# Substitutions in a nanobody against a glycosyl transferase family 28 protein

The target was a glycosyl transferase family 28 C-terminal domain-containing protein from the Terrabacteria group.

Target sequence: MIFVTVGTHEQSFNRLIQCIDELKLENVISENIVIQTGFSTYVPLNCEWKKIFSYKEMKEMVHDARIIITHGGPSSFIMPLQVGKIPIVVPRQKQFDEHVNDHQLEFAKEVEKRQGNIIVIEGIEQLQNKILNYDQIVMEMPKGIKSHNKKFNNELEKLVEEIFTVALK

Starting nanobody sequence: QVQLVETGGGLVQPGGSLRLSCAASGFTVSDSWLGWARQVPGKGLEWVSRIFINGRIYYQDSVKGRFTISRDNAKSTVYLQMNSLKPEDTAVYYCAKYEITEESGRFLWGQGTQVTVSS

All the structures and binding outcomes described here were computed, and none was measured.

Variant 1. Changing the nanobody's phenylalanine 52 to leucine and glycine 105 to aspartate made the modelled interaction far weaker. In the starting design, Phe52 in CDR2 rested against target Leu45, while Gly105 in CDR3 made a backbone-to-backbone hydrogen bond with Trp49 on a target strand. A charged side chain may fit poorly so close to that strand, but the variant could not be placed reliably, and either substitution could have been responsible.

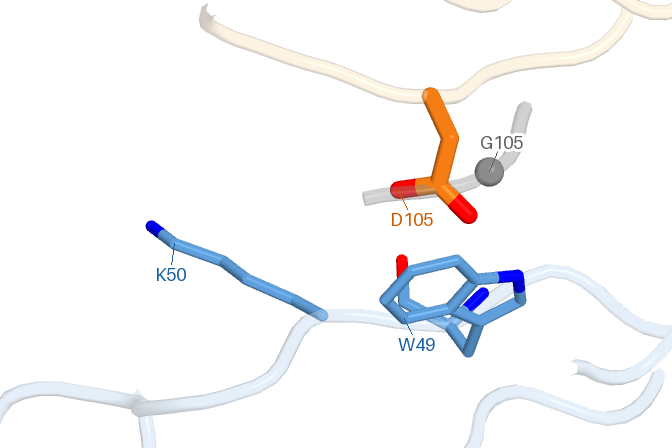
Glycine 105 to aspartate near target Trp49 and Lys50, overlaid on the earlier pose, with the old side chain gray, the new one orange and target residues blue. Each close-up shows one of several predicted models, with close polar atoms joined by dashes; the text follows the consensus of the predictions, so the two can differ.

Variant 2. With arginine 50 to threonine and serine 104 to leucine, the nanobody was predicted to bind much worse than the starting design, which remained the current lead. Arg50 in CDR2 had hydrogen-bonded to target Asn46 and the backbone of target Leu45, and Ser104 in CDR3 had touched target Lys50. No dependable pose emerged, though threonine is probably too short to reach arginine's partners.

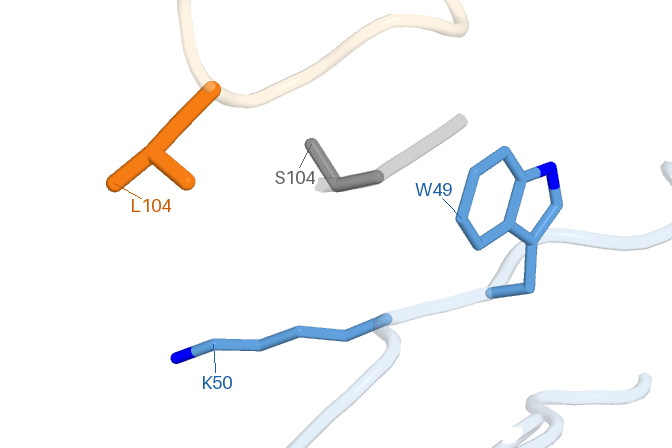
Serine 104 to leucine, superimposed on the earlier pose beside target Trp49 and Lys50.

Variant 3. Tryptophan 33 to methionine, together with arginine 50 to isoleucine, ranked far worse than the current lead. Trp33 in CDR1 had lain against target Leu45, the same residue whose backbone Arg50 held. Isoleucine's side chain cannot donate hydrogen bonds, which may explain the loss, although the new contacts were too uncertain to read.

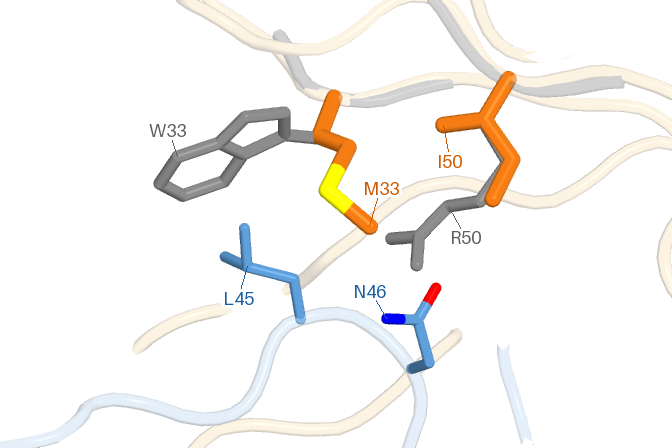
Tryptophan 33 to methionine and arginine 50 to isoleucine, laid onto the earlier pose with target Leu45 and Asn46.

Variant 4. In CDR3, glutamate 103 to tyrosine and arginine 106 to asparagine were predicted to be tolerated, leaving the ranking about level. Tyr103 kept glutamate's backbone hydrogen bond to the backbone of target Lys51, and Asn106 only grazed target Glu48, as arginine had. A main-chain bond can survive a very different side chain, which probably explains the indifference. Neither substitution was carried forward.

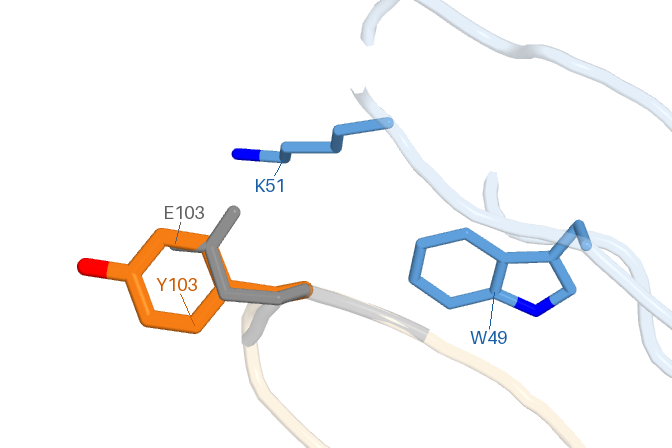
Glutamate 103 to tyrosine, shown with target Trp49 and Lys51.

Variant 5. Arginine 50 to tyrosine and tyrosine 98 to tryptophan were, as a pair, predicted to be highly damaging. Tyr98 in CDR3 had nestled against target Pro44 and Leu45, hydrogen-bonding to target Trp49 and the backbone of Pro44 and Cys47. Tryptophan is bulkier and lacks that hydroxyl, and the variant also gave up Arg50's guanidinium group. With no trustworthy pose, the two effects could not be separated.

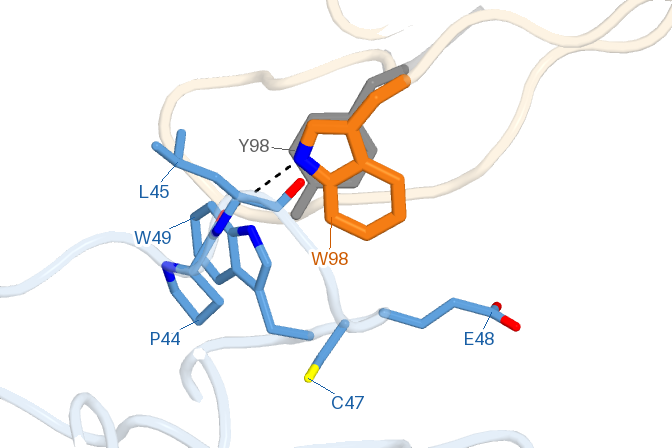
Tyrosine 98 to tryptophan among target Pro44, Leu45, Cys47, Glu48 and Trp49.

Variant 6. The modelled interaction got much weaker on changing phenylalanine 52 to tyrosine and glycine 105 to asparagine. The original residues had met target Leu45 and Trp49, respectively, but where their replacements sat was unclear. Tyrosine only adds a hydroxyl, whereas asparagine introduces a whole side chain where the two backbones meet, making position 105 the likelier cause.

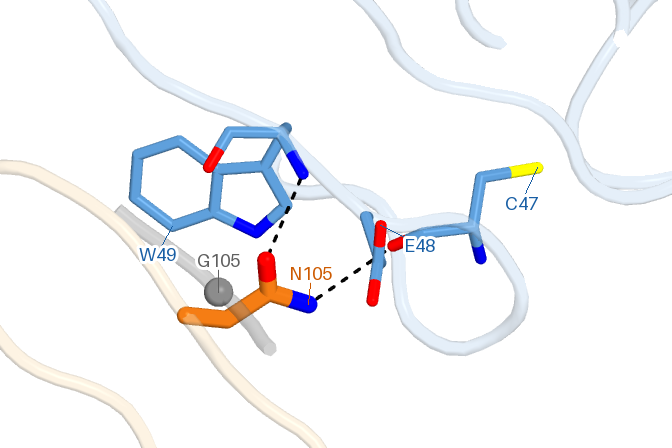
Glycine 105 to asparagine alongside target Cys47, Glu48 and Trp49.

Variant 7. A design carrying threonine 101 to isoleucine and phenylalanine 107 to tryptophan, both in CDR3, was predicted to bind far more weakly. Thr101 had merely brushed target Trp49, while Phe107 had stretched across target Asn46, Cys47 and Glu48 and bonded to Glu48 through its backbone. The larger indole ring may not fit there, though the variant gave no reliable structure to confirm this.

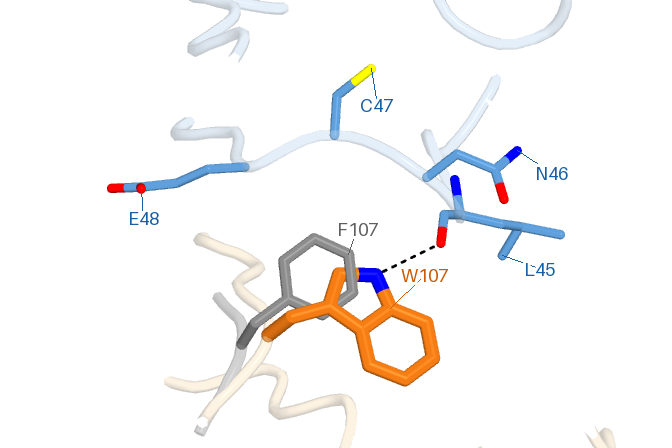
Phenylalanine 107 to tryptophan, with target residues Leu45 through Glu48.

Variant 8. Tyrosine 98 to asparagine, combined with serine 104 to methionine, ranked far better. Asn98 exchanged tyrosine's contacts for a hydrogen bond to the backbone of target Leu45, and Met104 lay against target Lys50 as serine had. The binder's Phe107 gained contact with target Leu45 and lost its backbone bond to Glu48. A compact polar residue may let the target loop settle closer, and methionine may suit lysine's hydrocarbon stem, but neither was tested alone. This variant became the current lead.

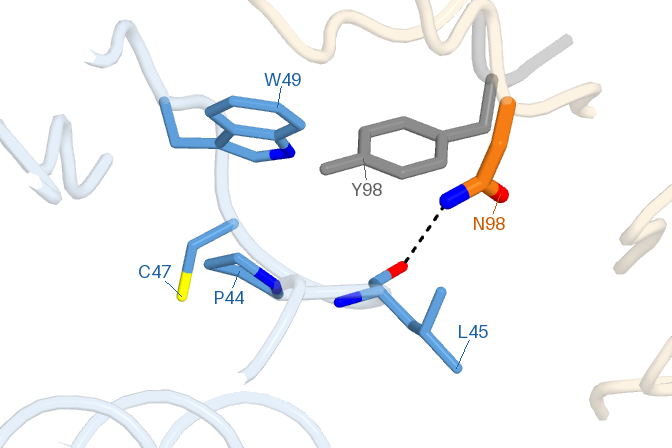
Tyrosine 98 to asparagine amid target Pro44, Leu45, Cys47 and Trp49.

Variant 9. Made on the new lead, glutamate 102 to glycine and glycine 105 to aspartate were predicted to be severely damaging. Glu102 in CDR3 had made only glancing contact with target Trp49 and Lys51, whereas Gly105 had paired with the backbone of Trp49. The variant had no convincing placement. Aspartate may have disturbed the pairing, and the new glycine could also have loosened the loop.

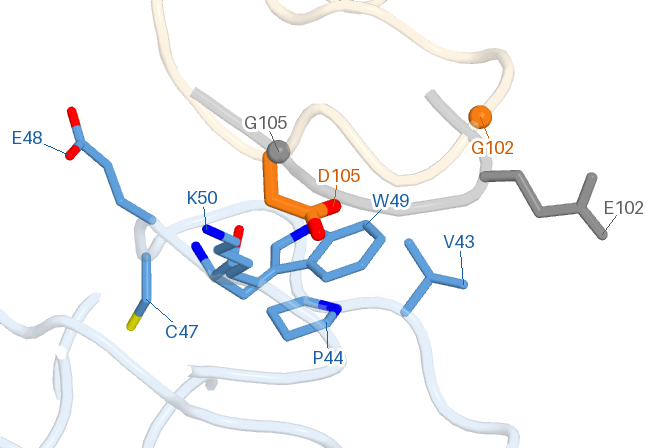
Glycine 105 to aspartate and glutamate 102 to glycine, overlaid on the earlier pose near target Val43, Pro44 and Cys47 through Lys50.

Variant 10. Substituting arginine 50 to threonine and arginine 106 to histidine gave a nanobody predicted to bind much worse. His106 leaned on target Glu48, just as Arg106 did in the current lead, but Thr50 had no lasting contact with the target. The lost hydrogen bonds to target Leu45 and Asn46 were therefore the probable cost. A new bond from the binder's Glu102 backbone to target Lys51 did not compensate.

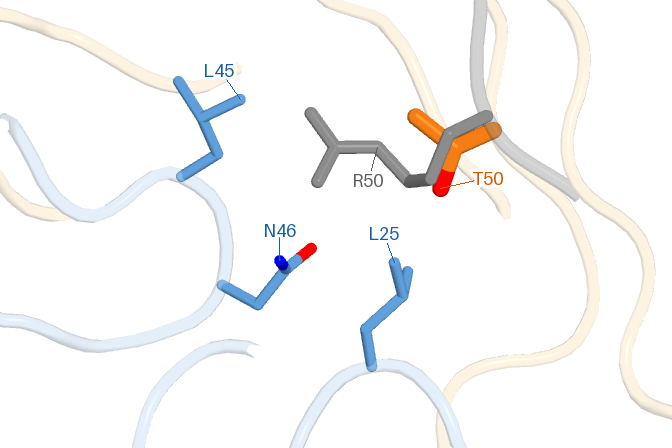
Arginine 50 to threonine, shown with target Leu25, Leu45 and Asn46.

Variant 11. Glutamate 102 to valine and glycine 105 to tyrosine ranked far worse than the current lead. Glu102 had hardly engaged the target, so suspicion falls on the large ring introduced where Gly105 bonded to target Trp49. Crowding is plausible, but the arrangement of this complex remained uncertain.

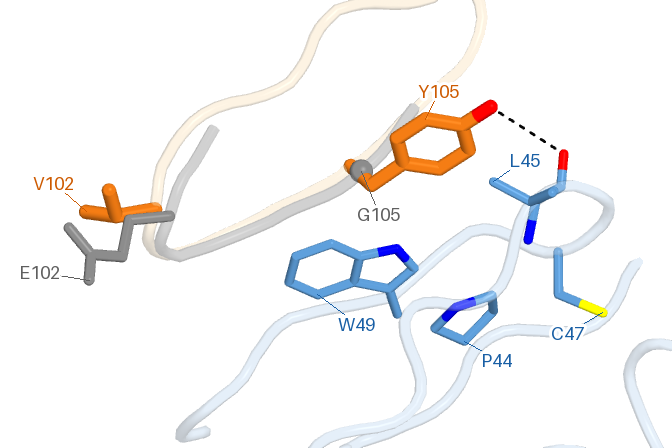
Glycine 105 to tyrosine and glutamate 102 to valine near target Pro44, Leu45, Cys47 and Trp49.

Variant 12. After phenylalanine 52 to leucine and phenylalanine 107 to asparagine, the modelled interaction was much weaker. Leu52 still touched target Leu45. Asn107, however, only skimmed target Asn46 and Glu48, where phenylalanine had covered the stretch from Leu45 to Glu48. Losing that broad nonpolar face probably mattered most, and an added bond from the binder's Glu102 backbone to target Lys51 did not offset it.

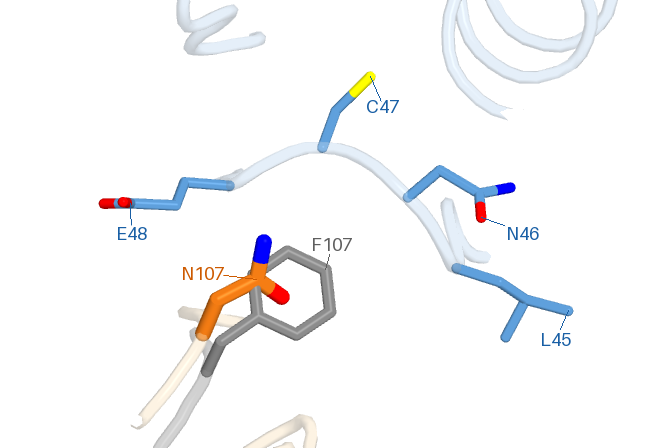
Phenylalanine 107 to asparagine beside target Leu45, Asn46, Cys47 and Glu48.

Variant 13. The nanobody was predicted to bind far more weakly with tyrosine 58 to isoleucine and glycine 105 to phenylalanine. In the current lead, Tyr58 in CDR2 sat against target Leu25 and hydrogen-bonded to its backbone. Isoleucine lacks the hydroxyl for that bond, and phenylalanine may have obstructed the approach to target Trp49. No clear pose was available to distinguish these explanations.

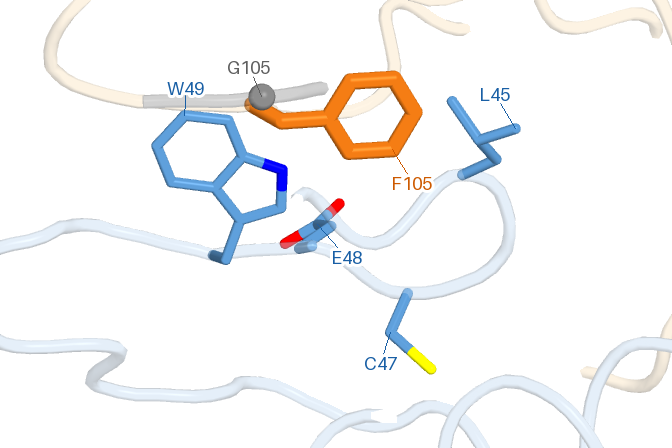
Glycine 105 to phenylalanine, with target Leu45, Cys47, Glu48 and Trp49.

Variant 14. Pairing phenylalanine 52 to glycine with glycine 105 to alanine produced a design that ranked much worse. Gly52 lost hold of target Leu45, while Ala105 kept the backbone bond to target Trp49 and also pressed against that residue. Elsewhere, the binder's Ile100 came away from target Val43, and its Phe107 from target Leu45. The missing ring, a nudge to CDR3 from the new methyl group, or both could account for the result.

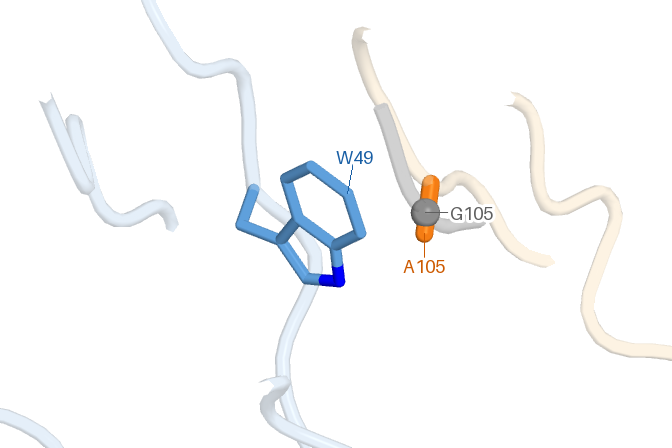
Glycine 105 to alanine next to target Trp49.

Variant 15. Tryptophan 33 to histidine and asparagine 54 to aspartate were together predicted to be advantageous. His33 maintained the contact with target Leu45, and position 54 in CDR2 had no consistent contact before or after. Hydrogen bonds appeared in the framework, from the backbone of the nanobody's own Leu45 to target Lys24, and from its Trp47 to the backbone of target Asn46. The smaller ring may have allowed a closer fit, although an indirect effect of aspartate's charge is also possible. This variant became the current lead.

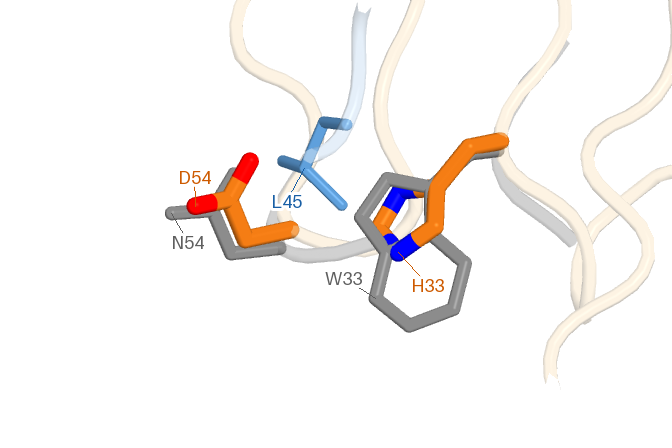
Tryptophan 33 to histidine and asparagine 54 to aspartate, shown with target Leu45.

Variant 16. With phenylalanine 52 to tyrosine and glutamate 103 to isoleucine, the design ranked about the same as the current lead. Tyr52 stayed against target Leu45 and added a hydrogen bond to target Asn46, but the binder's Phe107 lost touch with Leu45, perhaps cancelling the gain. Ile103 preserved the backbone pairing with target Lys51. Neither substitution was kept.

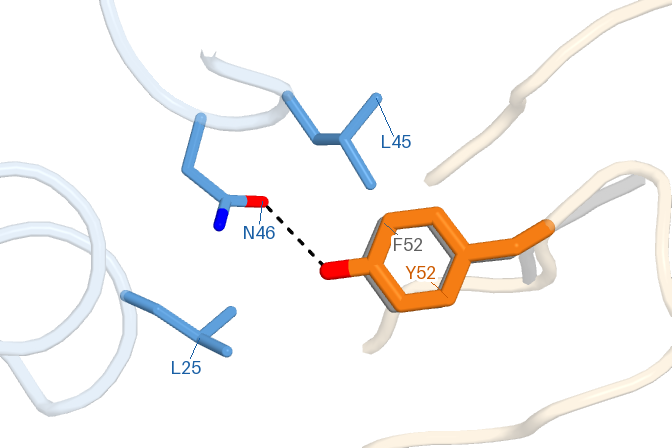
Phenylalanine 52 to tyrosine near target Leu25, Leu45 and Asn46.

The best design overall was variant 15, which carried tryptophan 33 to histidine, asparagine 54 to aspartate, tyrosine 98 to asparagine and serine 104 to methionine. It ranked far better than the starting design, and its interface was predicted with confidence.

Final nanobody sequence: QVQLVETGGGLVQPGGSLRLSCAASGFTVSDSHLGWARQVPGKGLEWVSRIFIDGRIYYQDSVKGRFTISRDNAKSTVYLQMNSLKPEDTAVYYCAKNEITEEMGRFLWGQGTQVTVSS

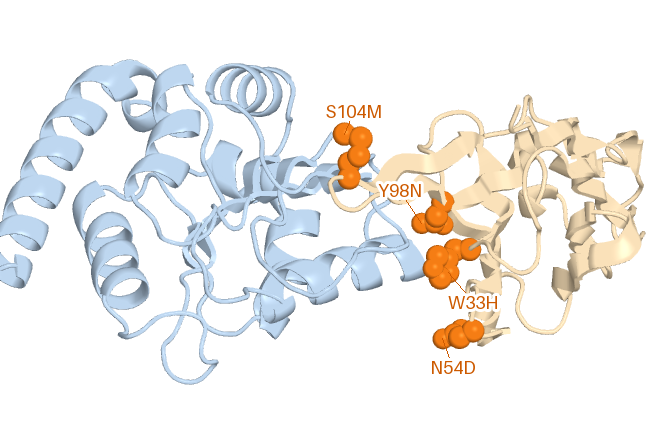
The whole final complex, with the target pale blue, the binder pale orange and the side chains that differ from the start as orange spheres.

The predictions favor a binder that surrounds the target loop at Leu45 and Asn46. Rings at binder positions 33, 52 and 107 enclosed the leucine's side chain, while Arg50 and Asn98 hydrogen-bonded to its backbone. The preferred pattern was a long hydrogen-bond donor at 50, phenylalanine at 107, and phenylalanine or tyrosine at 52. The smaller His33 and Asn98 were also favored, although they share the credit with Asp54 and Met104, respectively. The binder's Tyr58 and framework residues 45 to 47 extended the interface to target Lys24, Leu25 and Asn27.

Around target Trp49 and Lys51, the predictions favor backbone pairing with CDR3. Binder position 103 accepted charged, aromatic and branched side chains, and methionine at 104 sat well against target Lys50. By contrast, every variant that replaced Gly105 ranked far worse, though each also carried another substitution. On this computed evidence, the changes to avoid are adding a side chain at 105, giving up Arg50, and exchanging Phe107 for either a bulkier ring or a small polar residue.